Student: What chemical problem does this site pose for a binder?

Tutor: The target is a peptidase inhibitor family I36 protein from Streptomyces, possibly just one domain of it. Its site mixes hydrophobic side chains with polar groups and charges of both signs, spread over loops and strands. A binder has to cover the greasy parts while giving partners to the polar groups it takes out of water. All structures and binding outcomes discussed here are computed, not measured.

Student: These are the starting sequences, each numbered sequentially, with no antibody numbering scheme.

Target: MKKSSVLAGLACAATLVLGAASPTPAATSSPTAYSDCPANNVCFWTGSGGTGQRCSWDINDTNWHTAPSICSWAANTPVKSVYNRKSIAVRFYLSTNYNDRIGCTPAGVSGNLTGTYTVSSHQFTLC

Nanobody binder: DVQLVESGGGLVQPGGSLRLSCAASESISSKYFTAWYRQGPGEQRELVAVITDATDTEYADSVKGRFTISRDNAKNMVYLLMSNLRPEDTAVYYCNRNGNRPWGQGTQVTVSS

Modelled complex:
Amino acid sequence: MKKSSVLAGLACAATLVLGAASPTPAATSSPTAYSDCPANNVCFWTGSGGTGQRCSWDINDTNWHTAPSICSWAANTPVKSVYNRKSIAVRFYLSTNYNDRIGCTPAGVSGNLTGTYTVSSHQFTLC
Amino acid sequence: DVQLVESGGGLVQPGGSLRLSCAASESISSKYFTAWYRQGPGEQRELVAVITDATDTEYADSVKGRFTISRDNAKNMVYLLMSNLRPEDTAVYYCNRNGNRPWGQGTQVTVSS
């Protein structure tokens, strides 16, 4: 329910927030960015190591570009990392409706993708 | 939370068949997967079969051709028909919907060796 700020600065660090002070505008890198992925979801990011912009799902999605679950950056920005917090693998695809398979991430696994691909659909299944 | 109850396990001879049932407390949406997992003695739980809609099923290589997952939406049931059972199929079998917790208690399948 809360609008968590995802904006993190470059340096030192502050954690939040205690009053009216804005935190330092602070370091942008986060060595624990994968931890932002909600439980029982799969998450995909525009940056390596769970950095950059994120989209997440708890169900299959035949089309990342349409409601009800639009991933606003997906049409033009490749996916660079994934964290699969589901108990089943996830296949992900260049095209909608589970066409043109790019890869598959096993249950519980995080990692960087080696290619440069946009993603338009994903399905929880076997690799 | 959807509650899932597994049943249908038992003792069976090699080559025999069993049908496991997974009863759900709510209707099963085609957007959710339902999957059967199994855990043998001293092993980690492994996925055996998954169904995501009436025609979209996948199976682990070790059971492909022998096991069939199916769904009856009118009864809120998912089934695992296991044929040509082998001793290595001995395990506790669990069904799970969409990765949700908690896991059910499972149903024991024992294939006499």
């Amino acid at each position: 329910m809360k609008k968590s700020s995802v904006l993190a600065g470059l340096a030192c660090a502050a954690t939040l927030v205690l009053g009216a002070a804005s935190p330092t505008p602070a370091a942008t890198s986060s060595p624990t960015a994968y931890s932002d992925c909600p439980a029982n979801n799969v998450c995909f990011w525009t940056g390596s190591g769970g950095t950059g912009q994120r989209c997440s799902w708890d169900i299959n999605d035949t089309n990342w570009h349409t409601a009800p679950s639009i991933c606003s950056w997906a049409a033009n920005t490749p996916v660079k990392s994934v964290y699969n917090r589901k108990s089943i693998a996830v296949r992900f695809y260049l095209s909608t409706n589970y066409n043109d398979r790019i890869g598959c991430t096993p249950a519980g696994v995080s990692g960087n993708l080696t290619g440069t691909y946009t993603v338009s659909s994903h399905q929880f299944t076997l690799c | 939370d959807v509650q899932l109850v597994e049943s249908g396990g038992g003792l069976v001879q090699p080559g025999g068949s069993l049908r496991l049932s997974c009863a759900a407390s709510e209707s099963i949406s085609s957007k959710y997967f339902t999957a059967w997992y199994r855990q043998g003695p001293g092993e980690q739980r492994e996925l055996v079969a998954v169904i995501t809609d009436a025609t979209d099923t996948e199976y682990a290589d070790s059971v492909k051709g022998r096991f069939t997952i199916s769904r009856d939406n009118a009864k809120n049931m998912v089934y695992l028909l296991m044929s040509n059972l082998r001793p290595e199929d001995t395990a506790v079998y669990y069904c799970n919907r969409n990765g949700n917790r908690p896991w059910g208690q499972g149903t024991q399948v024992t294939v006499s060796s």

What does Tyr32Asp + Glu58Asp + Gly99Ser do to the binder?

Tutor: It is predicted to boost binding and becomes the running best. In CDR3, Gly99 only grazes the target, whereas Ser99 hydrogen-bonds to target Ser87, packs against target Lys86 and bonds through its backbone to target Asn40. In CDR2, Asp58 keeps the glutamate's salt bridge to target Arg91. In CDR1, Asp32 gives up the tyrosine's packing on target Ile59, and elsewhere binder Asn98 loses a backbone partner, target Asp58. The serine is a plausible source of the gain, but the three mutations are not separated.

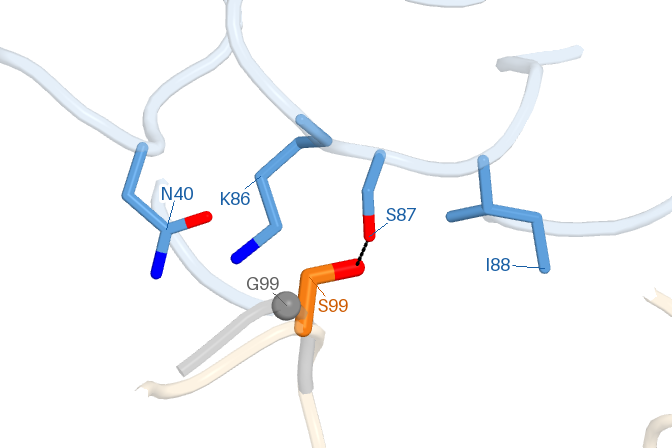
Gly99Ser near target Asn40, Lys86, Ser87 and Ile88, with the old side chain gray, the new one orange and target residues blue. The close-ups each come from a single predicted structure, whose polar contacts are dashed; the text goes by what most predictions agree on, which may be fewer bonds.

Student: How does Lys31Ser + Ser99Gln compare with that running best?

Tutor: It is predicted to diminish binding sharply, and no reliable pose emerges. In CDR1, Lys31 lies against target Ile59 and makes backbone hydrogen bonds with target Asn60. Serine may be too short to cover the isoleucine, or glutamine too long for the niche beside target Ser87.

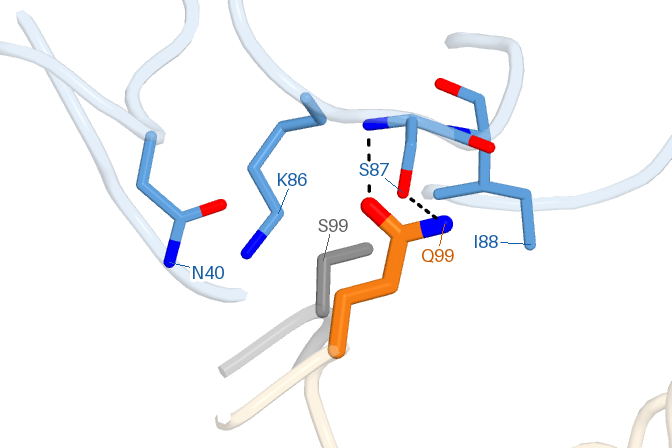
Ser99Gln beside target Asn40, Lys86, Ser87 and Ile88.

Student: And Lys31Phe + Phe33Tyr?

Tutor: This pair is predicted to be very harmful, leaving the binder's placement uncertain. Its Phe33, in CDR1, normally rests on target Lys86, Ile88 and Phe124, largely nonpolar surroundings where an added hydroxyl might lack a partner. A rigid ring replacing the flexible Lys31 could also be responsible.

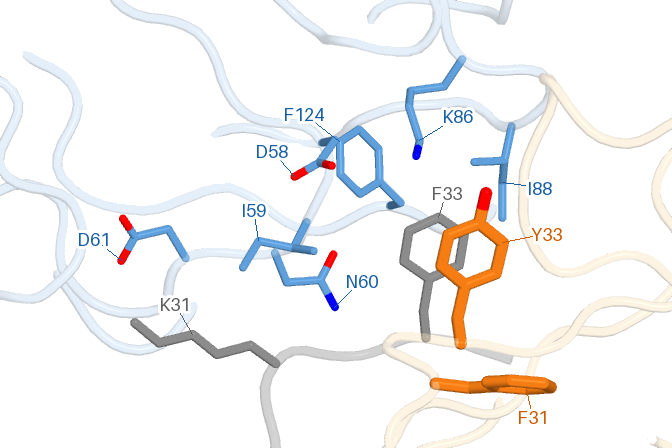
Phe33Tyr and Lys31Phe with target Ile59, Asn60, Lys86, Ile88 and Phe124.

Student: What about Lys31Asn + Val50Ile?

Tutor: The variant is predicted to be deleterious. Binder Asn31 keeps the backbone-to-backbone bond with target Asn60 but loses the lysine's other bond to it and the packing on target Ile59. Ile50, in CDR2, touches target Ile88 and Thr125 just as valine does, while framework Tyr37 loses its bond to the backbone of target Ser87. The shorter reach at position 31 may matter, though the extra bulk at 50 could too.

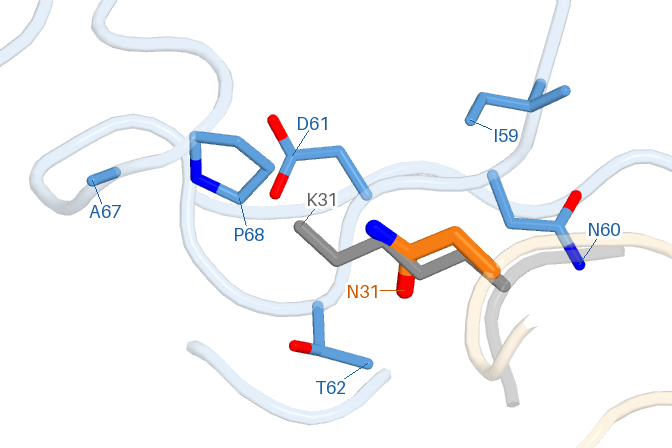
Lys31Asn near target Ile59, Asn60, Asp61 and Pro68.

Student: What happens with Thr52Asn?

Tutor: It is predicted to be beneficial and is carried forward. In the running best, this CDR2 threonine hydrogen-bonds to target Asn60. Asparagine keeps that bond, packs against target Gln123 and adds a bond to the backbone of target Phe124. Its amide reaches farther and can both donate and accept, which probably lets it link a target loop and strand.

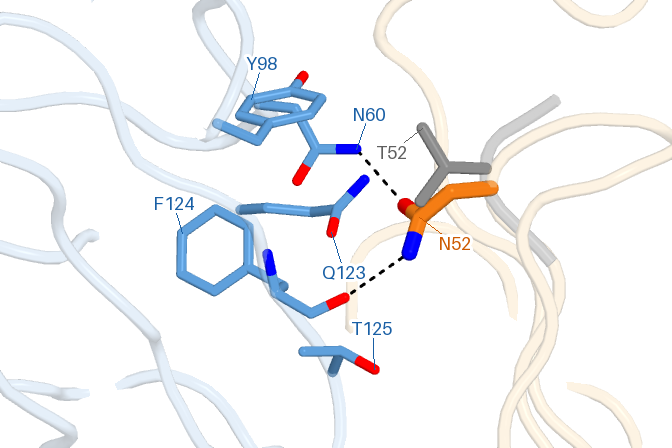
Thr52Asn among target Asn60, Gln123, Phe124 and Thr125.

Student: How does Val50Trp + Asp58Met fare?

Tutor: A large loss of binding is predicted, with no dependable pose. Tryptophan may not fit where the binder's small Val50 meets target Ile88 and Thr125, and methionine cannot replace the salt bridge to target Arg91.

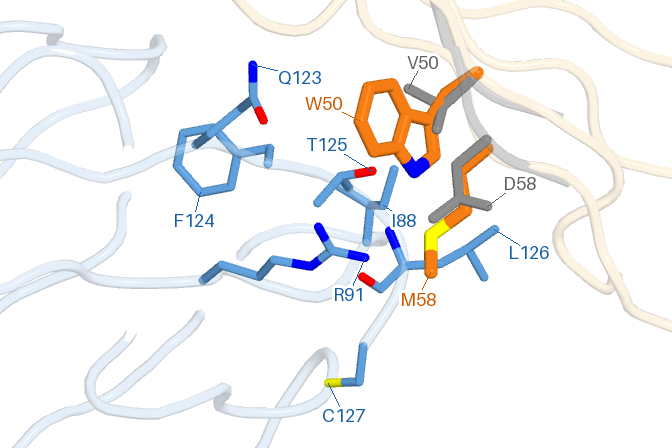
Val50Trp and Asp58Met overlaid on the earlier pose, near target Ile88, Arg91, Thr125 and Leu126.

Student: What comes of Ala54Leu + Arg101Glu?

Tutor: The pair is predicted to be helpful and joins the running best. Neither CDR2 position 54 nor CDR3 position 101 touches the target consistently, before or after. Binder Trp103 newly packs against target Ser87, but the contacts do not explain how these mutations would help.

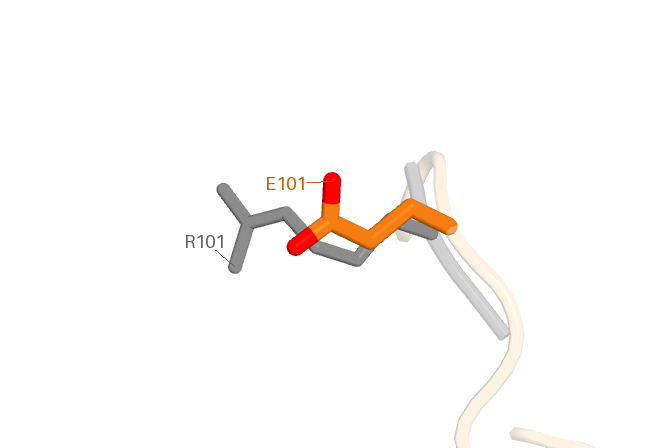
Arg101Glu, with no target residue close enough to be drawn.

Student: And Lys31Leu + Phe33Tyr + Asp58Lys?

Tutor: Together they are predicted to be strongly deleterious, and the complex cannot be modelled with confidence. Lysine at binder position 58 would face target Arg91, turning attraction into repulsion. That is a reasonable suspect, but the packing on target Ile59 and Phe124 may be disturbed by the other two mutations.

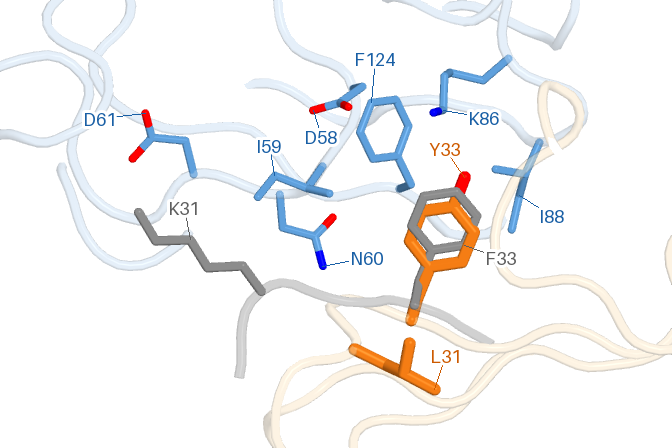
Phe33Tyr and Lys31Leu overlaid on the earlier pose, beside target Ile59, Asn60, Ile88 and Phe124.

Student: What does Ser99Pro do alone?

Tutor: It is predicted to diminish binding greatly. Binder Ser99 bonds to target Asn40 and to both the side chain and backbone of target Ser87, whereas proline only brushes target Asn40 and Lys86. Binder Phe33 and Asn98 also lose contacts with target Lys86, and binder Tyr37 its packing on target Ser87. Proline has no backbone NH and restricts the chain, so it probably reshapes CDR3.

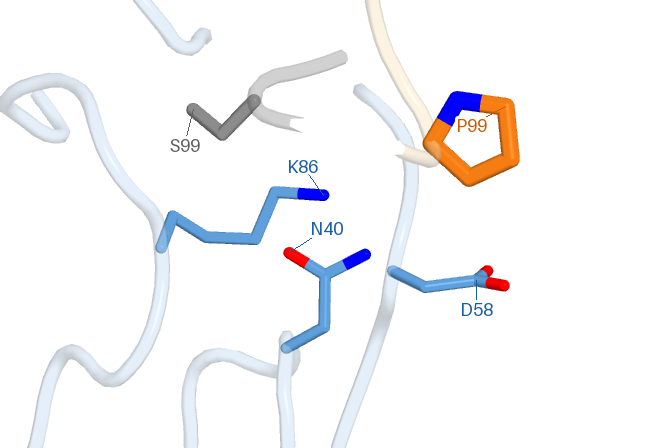
Ser99Pro near target Asn40, Asp58 and Lys86, with the old binder superimposed on the new pose.

Student: How about Asn100Asp?

Tutor: That is predicted to be neutral, so the running best keeps its CDR3 asparagine. Both residues hydrogen-bond to target Asn40, whose amide can donate to either.

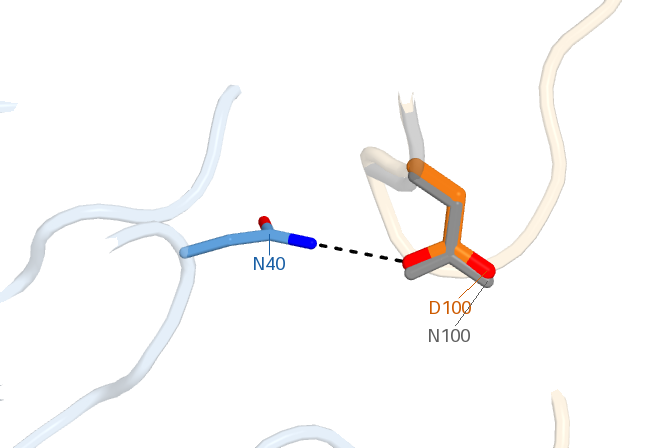
Asn100Asp beside target Asn40.

Student: What is the outcome for Asp32Val + Phe33Leu?

Tutor: It is predicted to be highly harmful, with no trustworthy pose. Binder Asp32 hardly meets target Ile59 and Asn60, while binder Phe33 spans target Lys86, Ile88 and Phe124. Leucine may not replace that broad, flat ring, though valine could instead alter the shape of CDR1.

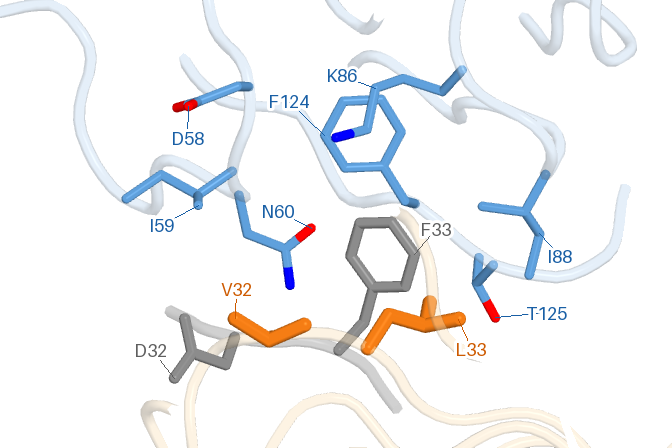
Phe33Leu and Asp32Val near target Ile59, Asn60, Lys86, Ile88 and Phe124.

Student: And Phe33Ser + Asp56Phe + Asp58Asn?

Tutor: These are predicted to diminish binding severely, and the binder's position becomes unclear. They remove the ring against target Ile88 and Phe124, the CDR2 carboxylate bonded to target Gln123, and the charge paired with target Arg91. Their shares of the loss cannot be told apart.

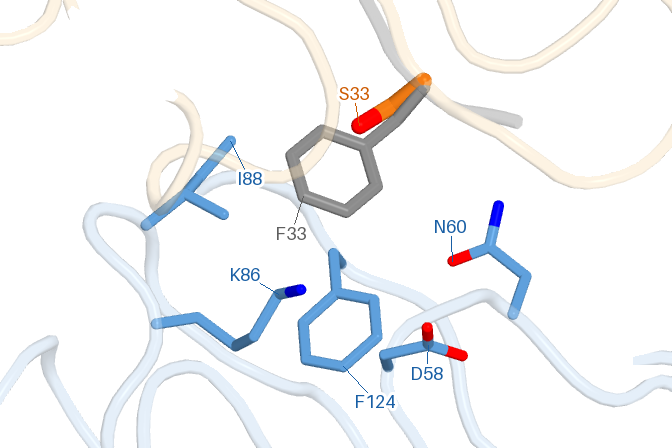
Phe33Ser overlaid on the earlier pose, facing target Lys86, Ile88 and Phe124.

Student: What about Asp56Ser?

Tutor: It is predicted to be harmless, though without a gain, so aspartate stays. Serine loses the hydrogen bond to target Gln123 and scarcely reaches it. That bond seems dispensable, perhaps because water can satisfy the glutamine equally well.

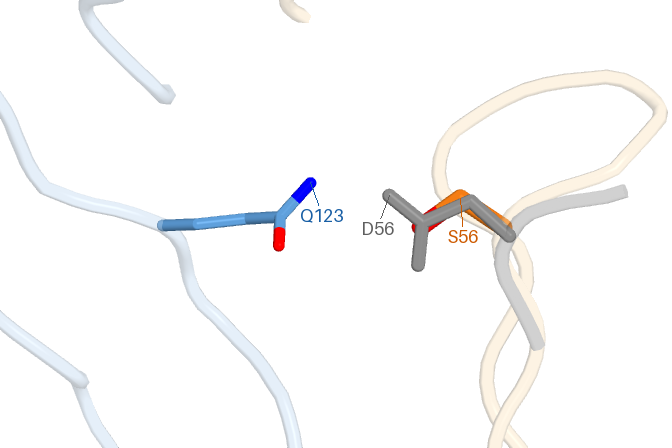
Asp56Ser beside target Gln123.

Student: How does Asn52Tyr + Asp58Gln + Asn98Ser turn out?

Tutor: The combination is predicted to be very deleterious and yields no convincing pose. Tyrosine could crowd the space between target Asn60 and Phe124, and glutamine offers target Arg91 no charge. In CDR3, serine may lose the asparagine's packing on target Ile59. Any of these could contribute.

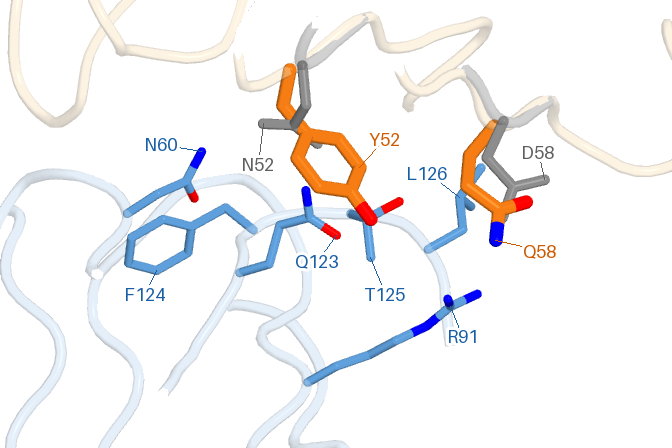
Asn52Tyr and Asp58Gln overlaid on the earlier pose, near target Asn60, Arg91, Gln123 and Phe124.

Student: And Asp58Tyr + Ser99Pro?

Tutor: Binding is predicted to diminish steeply, again without a reliable pose. Proline at binder position 99 is already predicted to be very harmful alone, so this says little about the separate cost of losing the salt bridge to target Arg91.

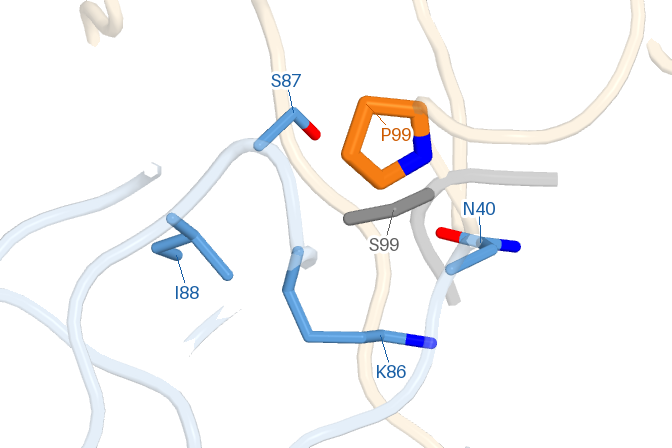
Ser99Pro overlaid on the earlier pose, beside target Asn40, Lys86, Ser87 and Ile88.

Student: What does Ser99Thr do?

Tutor: It is predicted to be markedly harmful. Threonine keeps a hydroxyl, yet loses the serine's hydrogen bonds and packing, retaining only a glancing contact with target Asn40. Binder Trp103 also comes off target Ser87. The likely problem is branching right next to the backbone, which may crowd this niche or change the loop's shape.

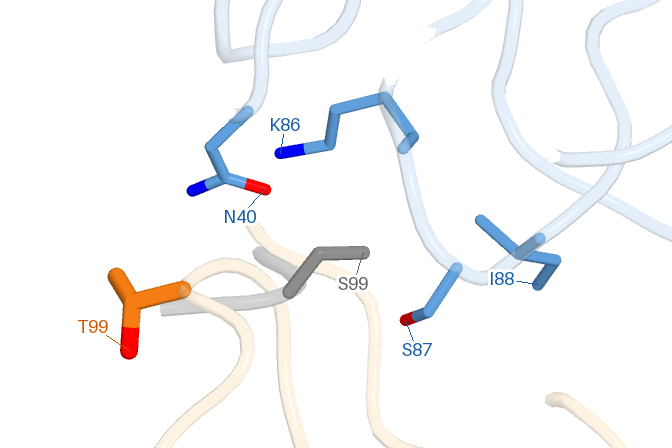
Ser99Thr near target Asn40, Lys86, Ser87 and Ile88.

Student: What about Lys31Arg + Ser99Asn?

Tutor: This variant is predicted to boost binding and becomes the running best. Binder Arg31 keeps the packing on target Ile59 and the backbone bonds with target Asn60. It adds a salt bridge to target Asp61, packing on target Pro68 and another bond to the backbone of target Asn60, as suits a long side chain with several donors.

Binder Asn99, which branches farther out than threonine, keeps the serine's contacts except the bond to the side chain of target Ser87. Binder Tyr37 loses its bond to that side chain too, and binder Trp103 its packing there. Arginine looks the likelier contributor, but neither mutation appears alone.

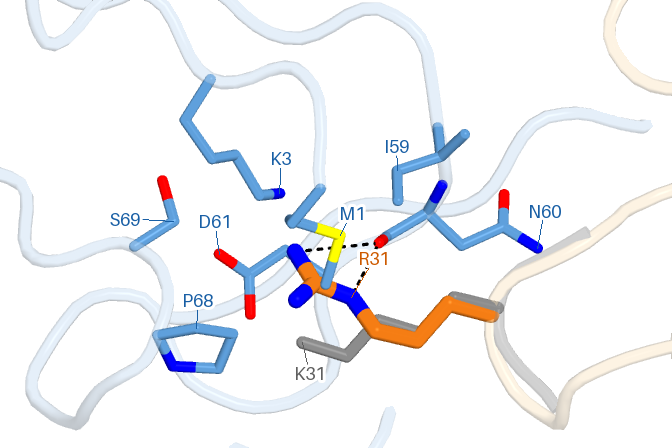
Lys31Arg among target Ile59, Asn60, Asp61, Pro68 and Ser69.

Student: How does Tyr59Arg fare?

Tutor: The predicted effect is neutral, and tyrosine stays. Either side chain at this CDR2 position only skims target Leu126, so there is probably little to gain or lose.

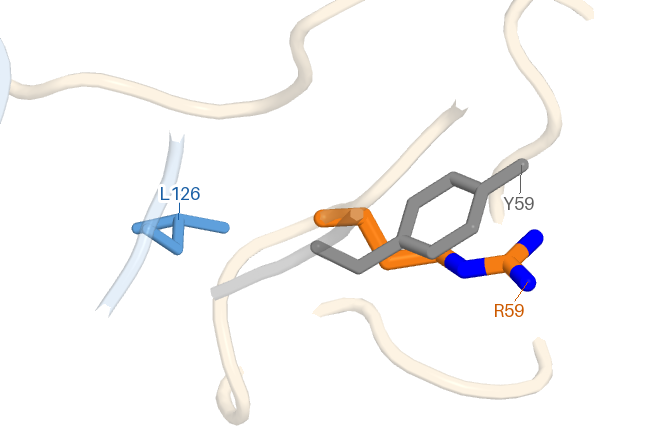
Tyr59Arg near target Leu126.

Student: And Phe33Tyr + Asn98Asp?

Tutor: The pair is predicted to be strongly harmful. Binder Tyr33 keeps the ring's packing partners. Binder Asp98 gains a salt bridge to target Lys86, but sits near the negative target Asp58 and loses the asparagine's packing on target Ile59 and backbone bond to target Lys86. Binder Asn99 trades a bond to the backbone of target Ser87 for packing on target Asn40, while binder Tyr37 regains a bond to target Ser87. Repulsion may outweigh the new bridge, although every variant carrying Phe33Tyr fares poorly, so the hydroxyl remains a suspect.

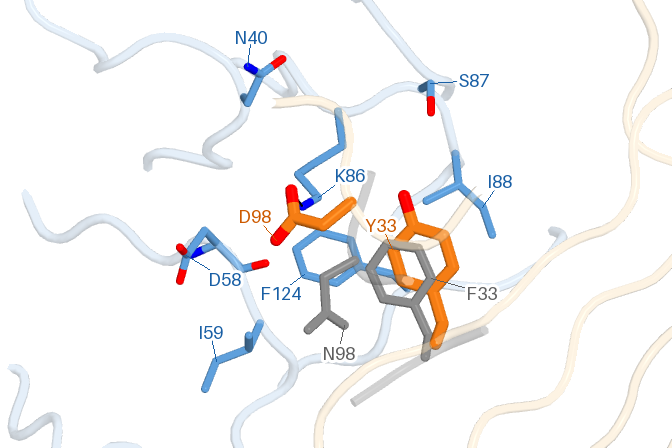
Phe33Tyr and Asn98Asp with target Asp58, Ile59, Lys86, Ile88 and Phe124.

Student: Which design is best overall?

Tutor: The one carrying Lys31Arg + Tyr32Asp + Thr52Asn + Ala54Leu + Glu58Asp + Gly99Asn + Arg101Glu relative to the start. It is predicted to bind far better than the starting nanobody, and its interface is modelled with confidence.

Its sequence is: DVQLVESGGGLVQPGGSLRLSCAASESISSRDFTAWYRQGPGEQRELVAVINDLTDTDYADSVKGRFTISRDNAKNMVYLLMSNLRPEDTAVYYCNRNNNEPWGQGTQVTVSS

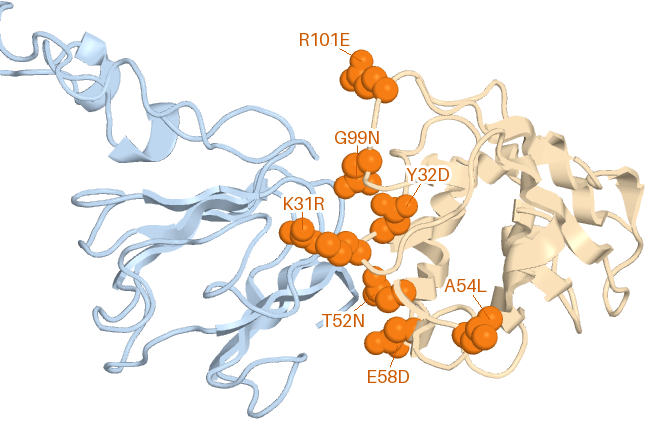
The whole final complex, with the target pale blue, the binder pale orange and side chains that differ from the start as orange spheres.

Student: So what does this target want from a binder?

Tutor: The predictions favor a hydrophobic center, with binder Phe33, Val50 and framework Leu47 covering target Ile88 and its neighbors Phe124, Thr125 and Leu126. Around it, they favor a long, positive Arg31 reaching target Asp61, an Asn52 amide linking target Asn60 and Phe124, and an acid at binder position 58 facing target Arg91. Against the loops holding target Asn40, Lys86 and Ser87, they favor neutral Asn98 and serine or asparagine at 99, supported by framework Tyr37. Binder positions 56, 59 and 100 each tolerate the one substitution tried.

The clearest things to avoid are proline and threonine at binder position 99. The predictions also disfavor replacing Phe33, removing the acid at 58, putting large rings at 50 or 52, and placing an acid at 98 near target Asp58, though those lessons come only from combined mutations.